# Reshaping a nanobody against the antitermination protein NusG

Our target is NusG from the FCB group of bacteria: MKKLLKSWIAIYTKPRHEKRVAKELISKGYHTYLPLVKERRKWSDRKKWVELPLFKSYLFVQTRLNETIHILKIPGIVRIVKFGDKIAIINKKSIDSIKILLKEGYKPKSTDYLLKGDSVIIKEGPLKGLTGEVTQLQDKNYFILKIDSIQSSISVKIDKAFLKSDKAK

Our starting binder is this nanobody: QVQLVESGGGLVQPRGSLRLSCAASGFTFAIDQMSWYRQAPGKEREMVSTIASLFNITNYSDSVKGRFTISRDNAKNTVYLHMNSLKPEDTAVYYCNAYDFYEDPWGQGTQVTVSS

Predicted starting complex, target first:
């Protein structure tokens, strides 16, 4: 018997329930991704590092679409993101790009979803092969990754040298 | 090119122990979530254990809880399944899987046989 292929989908959660929902999903055997960024917070006279969701109230799950009814039963989930009546599918490449950005120590920031740049594939450096947009603001170059299903964008500062092709070819 | 290779299976007596390994090669990412599955002859493939970097979570199916331990060594890019107190019912082919890297579900796995 053949099973449907797995797809990445976005889960909208109650505010500040992202970590709790992610833990429950993982414990039930769902392949779950909650992008977190470290922030330095002052608490009393101490500074502490906390990990906060990159996308507030969103996390991602890779599952077969015929298995999603079980996800909705988890407390703290408000809905599965849809375009109309259909579950919105997130490109695996977009998920992988977020993982690369965070693993390489870049500090992506949420940015205006309507901000546009030129379509690019990064040619050099630690982000080689990522696709997205590049724009220049205040003499600095920014790589923009858009996640259309949740109407969100993130950006990182990028060295324009990484946009140049390999001259050895 | 990413590969996941299972090893460490074999024939063992009841109440024996084995350690399975899942090594990644050609890998450019740290392992973030990996699951062990098993399939006995004539049965559906079932999840055995999961390990995730997110919150350092481990979990286990009820049938193996307390007997099996999942662990990882990030320096070796390897995930382990330590199986103790083995029973004949644990006889199966064991697979590791990280769905992020594969559309095709399964390789050959590693055979664990617990004598009856």
């Amino acid at each position: 018997m053949k099973k449907l292929l797995k797809s990445w989908i976005a889960i909208y959660t109650k505010p500040r329930h992202e970590k709790r929902v992610a833990k429950e999903l993982i414990s039930k055997g769902y392949h779950t991704y909650l992008p977190l960024v470290k922030e330095r917070r002052k608490w009393s006279d101490r500074k502490k590092w906390v990990e906060l969701p990159l996308f507030k109230s969103y996390l991602f799950v890779q599952t077969r679409l015929n298995e999603t009814i079980h996800i909705l039963k988890i407390p703290g989930i408000v809905r599965i993101v849809k375009f109309g009546d259909k579950i919105a599918i997130i490109n695996k490449k977009s998920i992988d790009s977020i993982k690369i950005l965070l693993k390489e120590g870049y500090k992506p920031k949420s940015t205006d979803y309507l901000l546009k740049g030129d379509s690019v594939i990064i040619k050099e450096g630690p982000l080689k092969g990522l696709t997205g947009e590049v724009t220049q603001l205040q003499d600095k170059n920014y790589f923009i990754l858009k996640i259309d299903s949740i109407q969100s964008s993130i950006s990182v500062k990028i060295d324009k040298a990484f946009l140049k092709s390999d001259k050895a070819k | 090119q990413v590969q996941l290779v299972e090893s460490g299976g074999g024939l063992v007596q009841p109440r024996g122990s084995l350690r399975l390994s899942c090594a990644a090669s050609g890998f450019t990412f740290a392992i973030d979530q990996m699951s062990w599955y098993r399939q006995a002859p004539g049965k559906e493939r079932e999840m055995v254990s999961t390990i995730a970097s997110l919150f350092n979570i481990t979990n286990y199916s009820d049938s193996v809880k307390g007997r099996f331990t999942i662990s990882r060594d990030n320096a070796k890019n390897t995930v382990y399944l330590h199986m103790n107190s083995l029973k004949p019912e644990d006889t199966a082919v064991y697979y590791c899987n990280a769905y992020d890297f594969y559309e095709d579900p399964w390789g050959q796995g590693t055979q664990v046989t617990v004598s009856s």

Numbering runs sequentially along each chain, with no antibody scheme. Every structure and binding verdict here comes from computation, not experiment.

The target site includes a helical stretch with K19, K23, I26 and S27, strand residues around H31, a second helical patch with D96, K99 and I100, and loop residues such as K6. We compare each design with the baseline, the best design so far.

## N to Q at position 59, Y to T at 99, E to D at 103

If the binder is given these mutations, it is predicted to bind much worse. Originally, N59 in CDR2 rests on the target's S27, while in CDR3, Y99 lies against K6 and E103 grazes L5. The variant has no reliable pose, and we cannot single out a culprit.

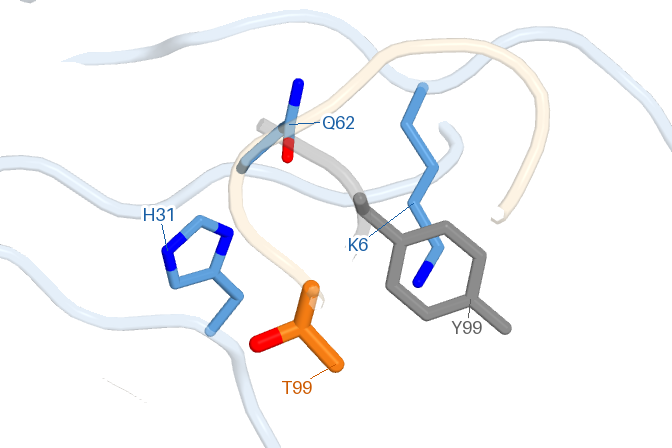
Y to T at position 99 near the target's K6, H31 and Q62, with the old side chain gray, the new one orange and target residues blue. Only one of the repeated predictions is pictured each time, with dashes for its possible hydrogen bonds; the description keeps to bonds found in a majority of the models.

## I to K at position 57

As far as binding goes, I to K at position 57 is predicted to be very detrimental. This CDR2 isoleucine sits against the target's K23 and I26; with lysine, no convincing pose emerges. Plausibly, we have traded a hydrophobic contact for a positive charge beside another.

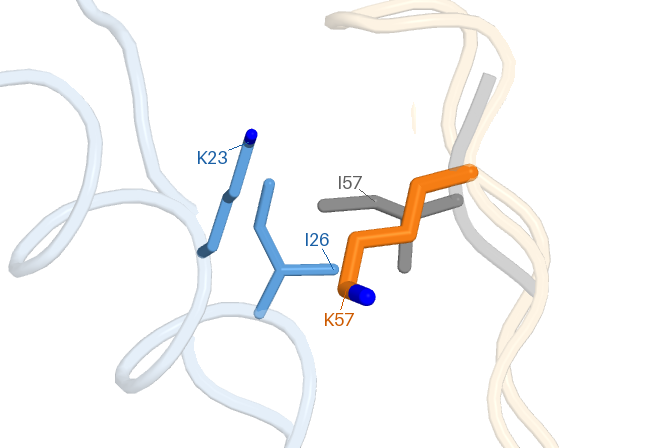
I to K at position 57, with the target's K23 and I26.

## Y to P at position 102

Y to P at position 102 renders the binder more potent in the prediction. The CDR3 tyrosine has no lasting contact, whereas proline touches the target's K92 and forms a backbone-to-backbone hydrogen bond with K6. The binder's Y99 also gains a backbone hydrogen bond to K6, although its D100 loses a salt bridge to K99. Proline restricts the backbone, so it may hold the loop in a useful shape. This becomes our baseline.

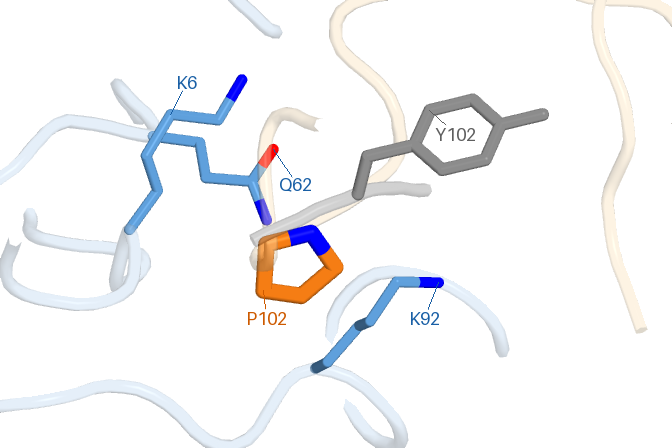
Y to P at position 102, the old binder laid onto the new pose, with the target's K6, Q62 and K92.

## A to K at position 52

With A to K at position 52, the modelled association is far weaker than in the baseline. The small CDR2 alanine lies against the target's I26, and the variant finds no dependable pose. A long, charged side chain probably suits this hydrophobic spot poorly.

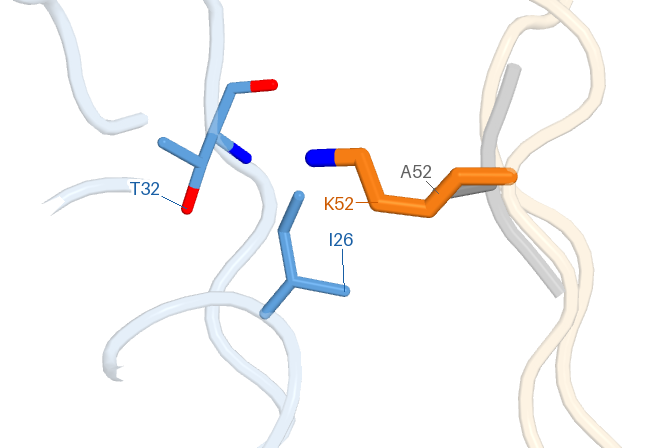
A to K at position 52, laid onto the earlier pose, with the target's I26 and T32.

## F to H at position 101

F to H at position 101 appears to have no real effect on predicted binding. This CDR3 phenylalanine only brushes the target's K6 and Q62, and histidine makes no persistent contact, so there seems little to lose. We keep phenylalanine.

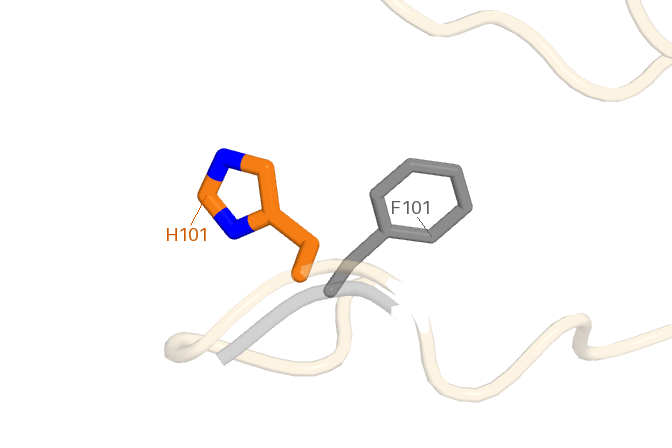
F to H at position 101, with no target residue close enough to draw.

## F to L at position 55, N to H at 59, E to L at 103

Given these mutations, the binder is predicted to bind better. In CDR2, F55 touches the target's K19, K23 and L36, while the smaller leucine settles against L34 and L36. Histidine at 59 keeps the contact with S27, and leucine at 103 keeps the one with L5. Both new leucines meet target leucines, a hydrophobic match that may explain the gain, but we cannot divide the credit. All three carry forward.

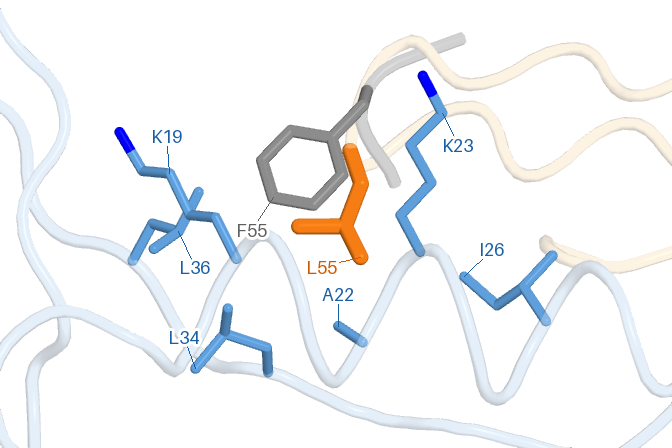
F to L at position 55, with the target's K19, K23, L34 and L36.

## Q to N at position 33, L to I at 54

For predicted binding, this pair is highly detrimental. In the baseline, Q33 in CDR1 lies against the target's I26 and H31 and hydrogen-bonds to the backbone of Y30 and T32, while L54 in CDR2 touches the target's Y33. The variant yields no trustworthy pose. Asparagine keeps the amide but is a carbon shorter, perhaps too short to reach that backbone.

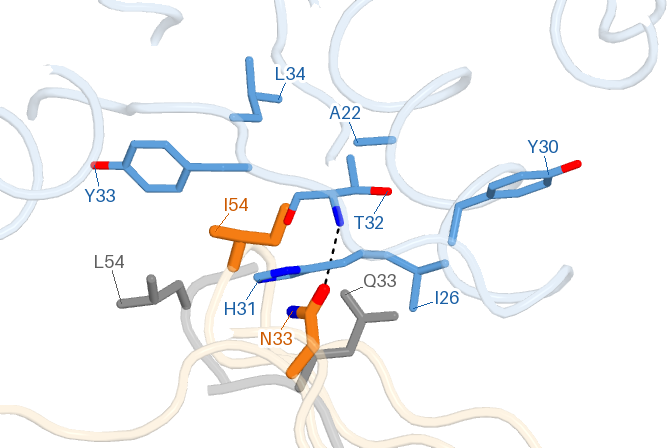
Q to N at position 33 and L to I at 54, with the target's I26, Y30, H31, T32 and Y33.

## L to I at position 54

Alone, L to I at position 54 leaves the binder's predicted potency about the same. The side chain exchanges the target's Y33 for I26 and T32, so either hydrophobic shape seems acceptable. That points to the loss of the binder's Q33 as the likely trouble in the previous design. Leucine stays.

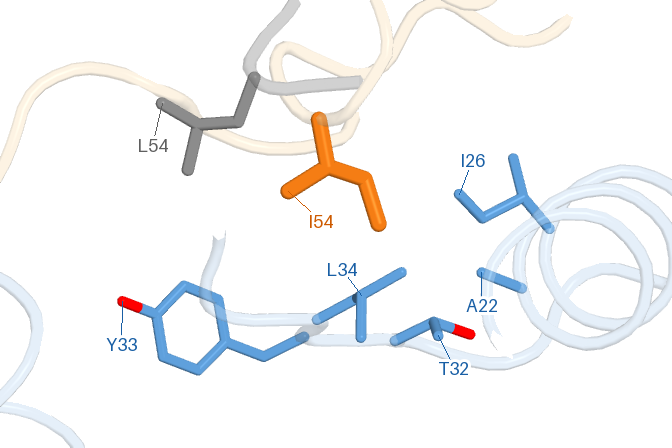
L to I at position 54, with the target's I26, T32 and Y33.

## F to L at position 101

With F to L at position 101, computed binding is about as strong as in the baseline. The faint contact with the target's K6 and Q62 disappears, again suggesting that the ring contributes little. The baseline stands.

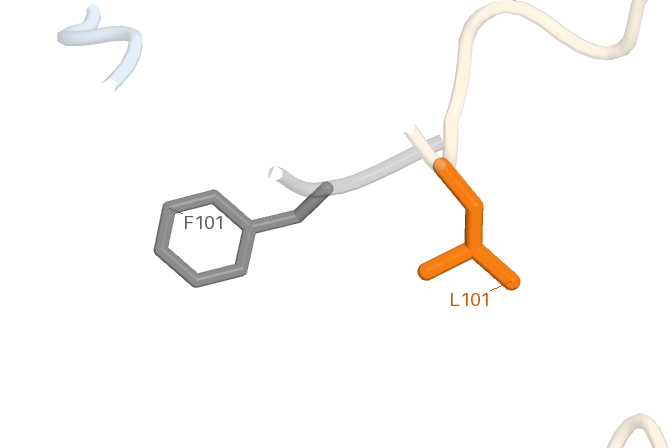
F to L at position 101, the old binder laid onto the new pose, with no target residue close enough to draw.

## Y to A at position 99

Y to A at position 99 appears to impair predicted binding. The CDR3 tyrosine covers the target's G29 and H31 and makes a backbone hydrogen bond with H31. Alanine retains only the packing against H31. The ring probably fills space that a methyl group cannot, and we keep it.

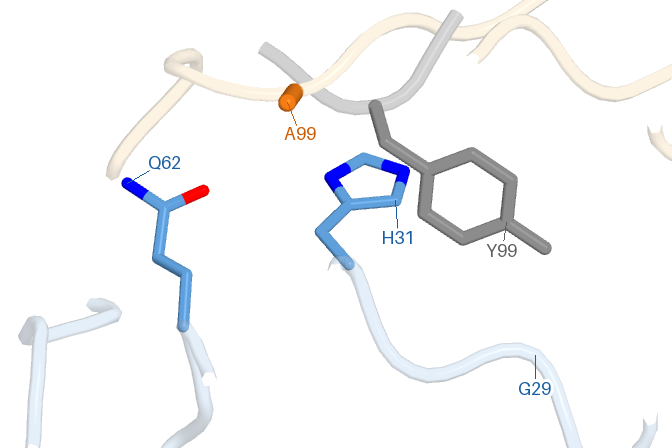
Y to A at position 99, with the target's G29, H31 and Q62.

## A to Y at position 52, F to M at 101, P to A at 102

If the binder takes these mutations, it is expected to bind far worse. Tyrosine at 52 keeps the target's I26 and adds hydrogen bonds to the backbone of T32 and L34. Methionine at 101 remains peripheral, and alanine at 102 has a backbone hydrogen bond with K6, which proline only skims in this comparison. The binder's D100 now approaches the target's D96. That possible repulsion, crowding at 52 or a looser loop could each outweigh the new bonds.

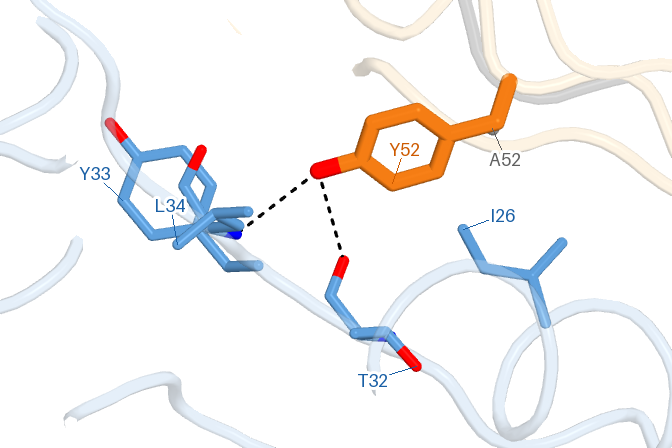
A to Y at position 52, with the target's I26, T32 and L34.

## L to F at position 55, H to P at 59, D to Y at 104

Where binding is concerned, this combination is expected to be very harmful. Phenylalanine at 55 leaves the target's L34 and L36 for K19, A22 and K23. Proline at 59 keeps S27 and adds I26. In CDR3, tyrosine at 104 gives up aspartate's salt bridge to K6 and finds no stable replacement. That lost charge pair is one suspect among several.

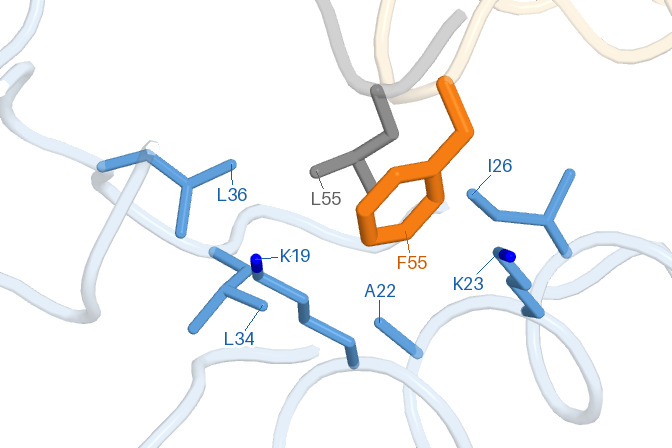
L to F at position 55, with the target's K19, A22, K23, L34 and L36.

## A to D at position 30, L to F at 55, I to V at 57

These mutations render the binder much less potent in the model. Position 30 in CDR1 goes from no regular contact to grazing the target's K103. Phenylalanine at 55 gains K19 and K23 but loses L34, and the shorter valine at 57 keeps I26 but loses K23. Restoring F55 has now accompanied two setbacks, which is suggestive, though it never comes alone.

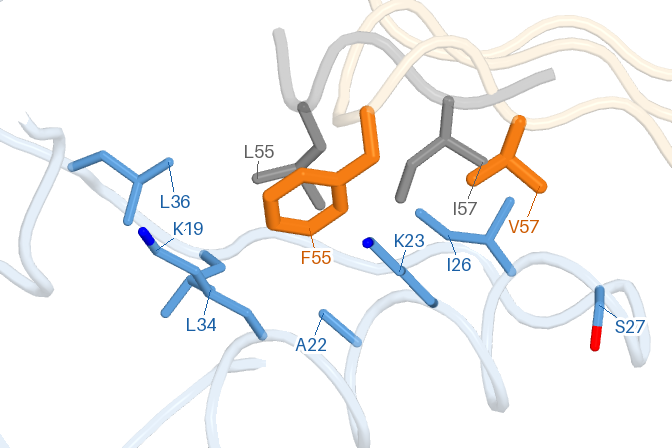
L to F at position 55 and I to V at 57, with the target's K19, K23, I26, L34 and L36.

## I to P at position 31, F to N at 101

In this variant, modelled binding is stronger than in the baseline. Position 31 in CDR1 has no consistent contact before or after, and asparagine at 101 drops phenylalanine's faint ones, so direct contacts do not explain the gain. The binder does settle differently: its L54 takes over the target's L34 and L36 from L55 and also reaches I26. The effect may come through loop shape, and we adopt both mutations.

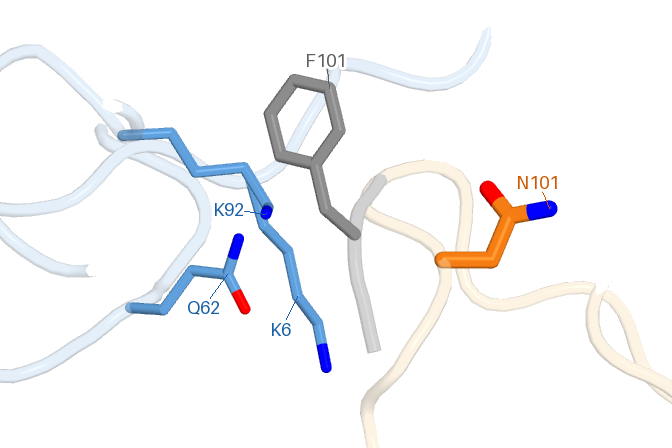
F to N at position 101, with the target's K6, Q62 and K92.

## D to N at position 32, P to V at 102

This pair appears to impair predicted binding severely. D32 in CDR1 lightly touches the target's H31, Y33 and K99; uncharged asparagine only brushes K99. Valine at 102 preserves the backbone hydrogen bond with K6 but loses proline's packing against L5 and K6, and the binder's L103 loses its backbone hydrogen bond to R64. Lost charge or lost loop rigidity could be responsible.

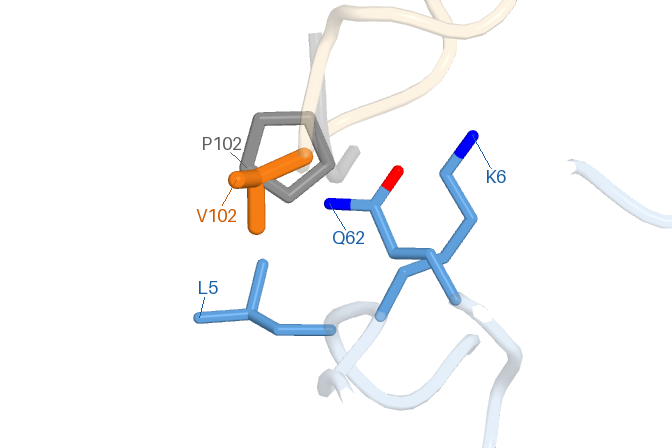
P to V at position 102, with the target's L5, K6 and Q62.

## D to I at position 104

If the binder is given D to I at position 104, it is predicted to bind far worse. Aspartate forms a salt bridge with the target's K6 and a backbone hydrogen bond with K3; with isoleucine, no credible pose remains. Neither isoleucine nor the earlier tyrosine can pair with lysine's charge, which suggests that the acid matters here.

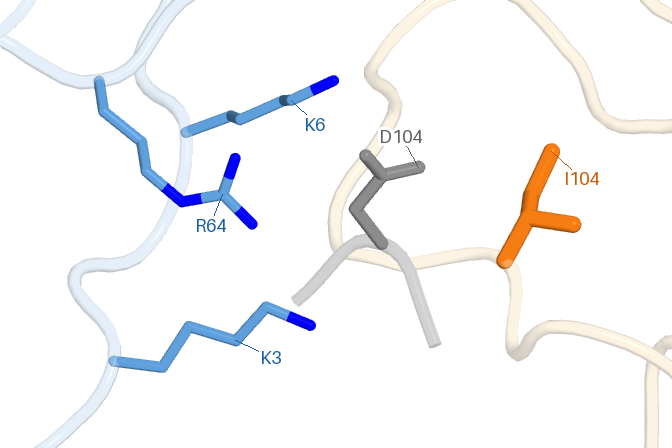
D to I at position 104, laid onto the earlier pose, with the target's K3, K6 and R64.

## What this target wants

Our best design carries P31, L55, H59, N101, P102 and L103. It is predicted to bind far better than the starting nanobody, with a confidently modelled interface.

Here is its sequence: QVQLVESGGGLVQPRGSLRLSCAASGFTFAPDQMSWYRQAPGKEREMVSTIASLLNITHYSDSVKGRFTISRDNAKNTVYLHMNSLKPEDTAVYYCNAYDNPLDPWGQGTQVTVSS

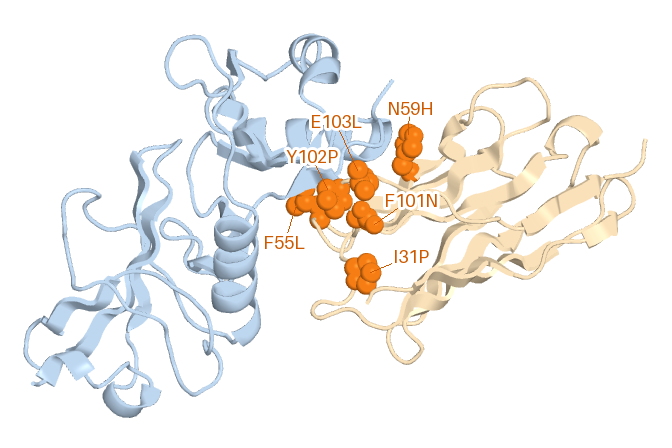
The final complex, target pale blue and binder pale orange, with side chains that differ from the start as orange spheres.

The predictions favor a compact, hydrophobic CDR2 face around the target's I26, L34 and L36: alanine at 52, leucine or isoleucine at 54, isoleucine at 57 and, less certainly, leucine at 55. Beside it, the binder's H59 hydrogen-bonds to the backbone of S27. In CDR1, glutamine at 33 seems needed to reach the target's backbone at Y30 and T32. The binder's F29 covers D96, K99 and I100, though no mutation tests it.

In CDR3, the predictions favor tyrosine at 99 against the target's H31, proline at 102 and leucine at 103 along L5 and K6, and aspartate at 104 paired with K6. Position 101 tolerates several side chains.

They argue against lysine at 52 or 57 on this lysine-rich surface, against shortening the binder's Q33 or Y99, and against removing the acid at 104. Replacing P102 also looks risky, although we only see that alongside other mutations.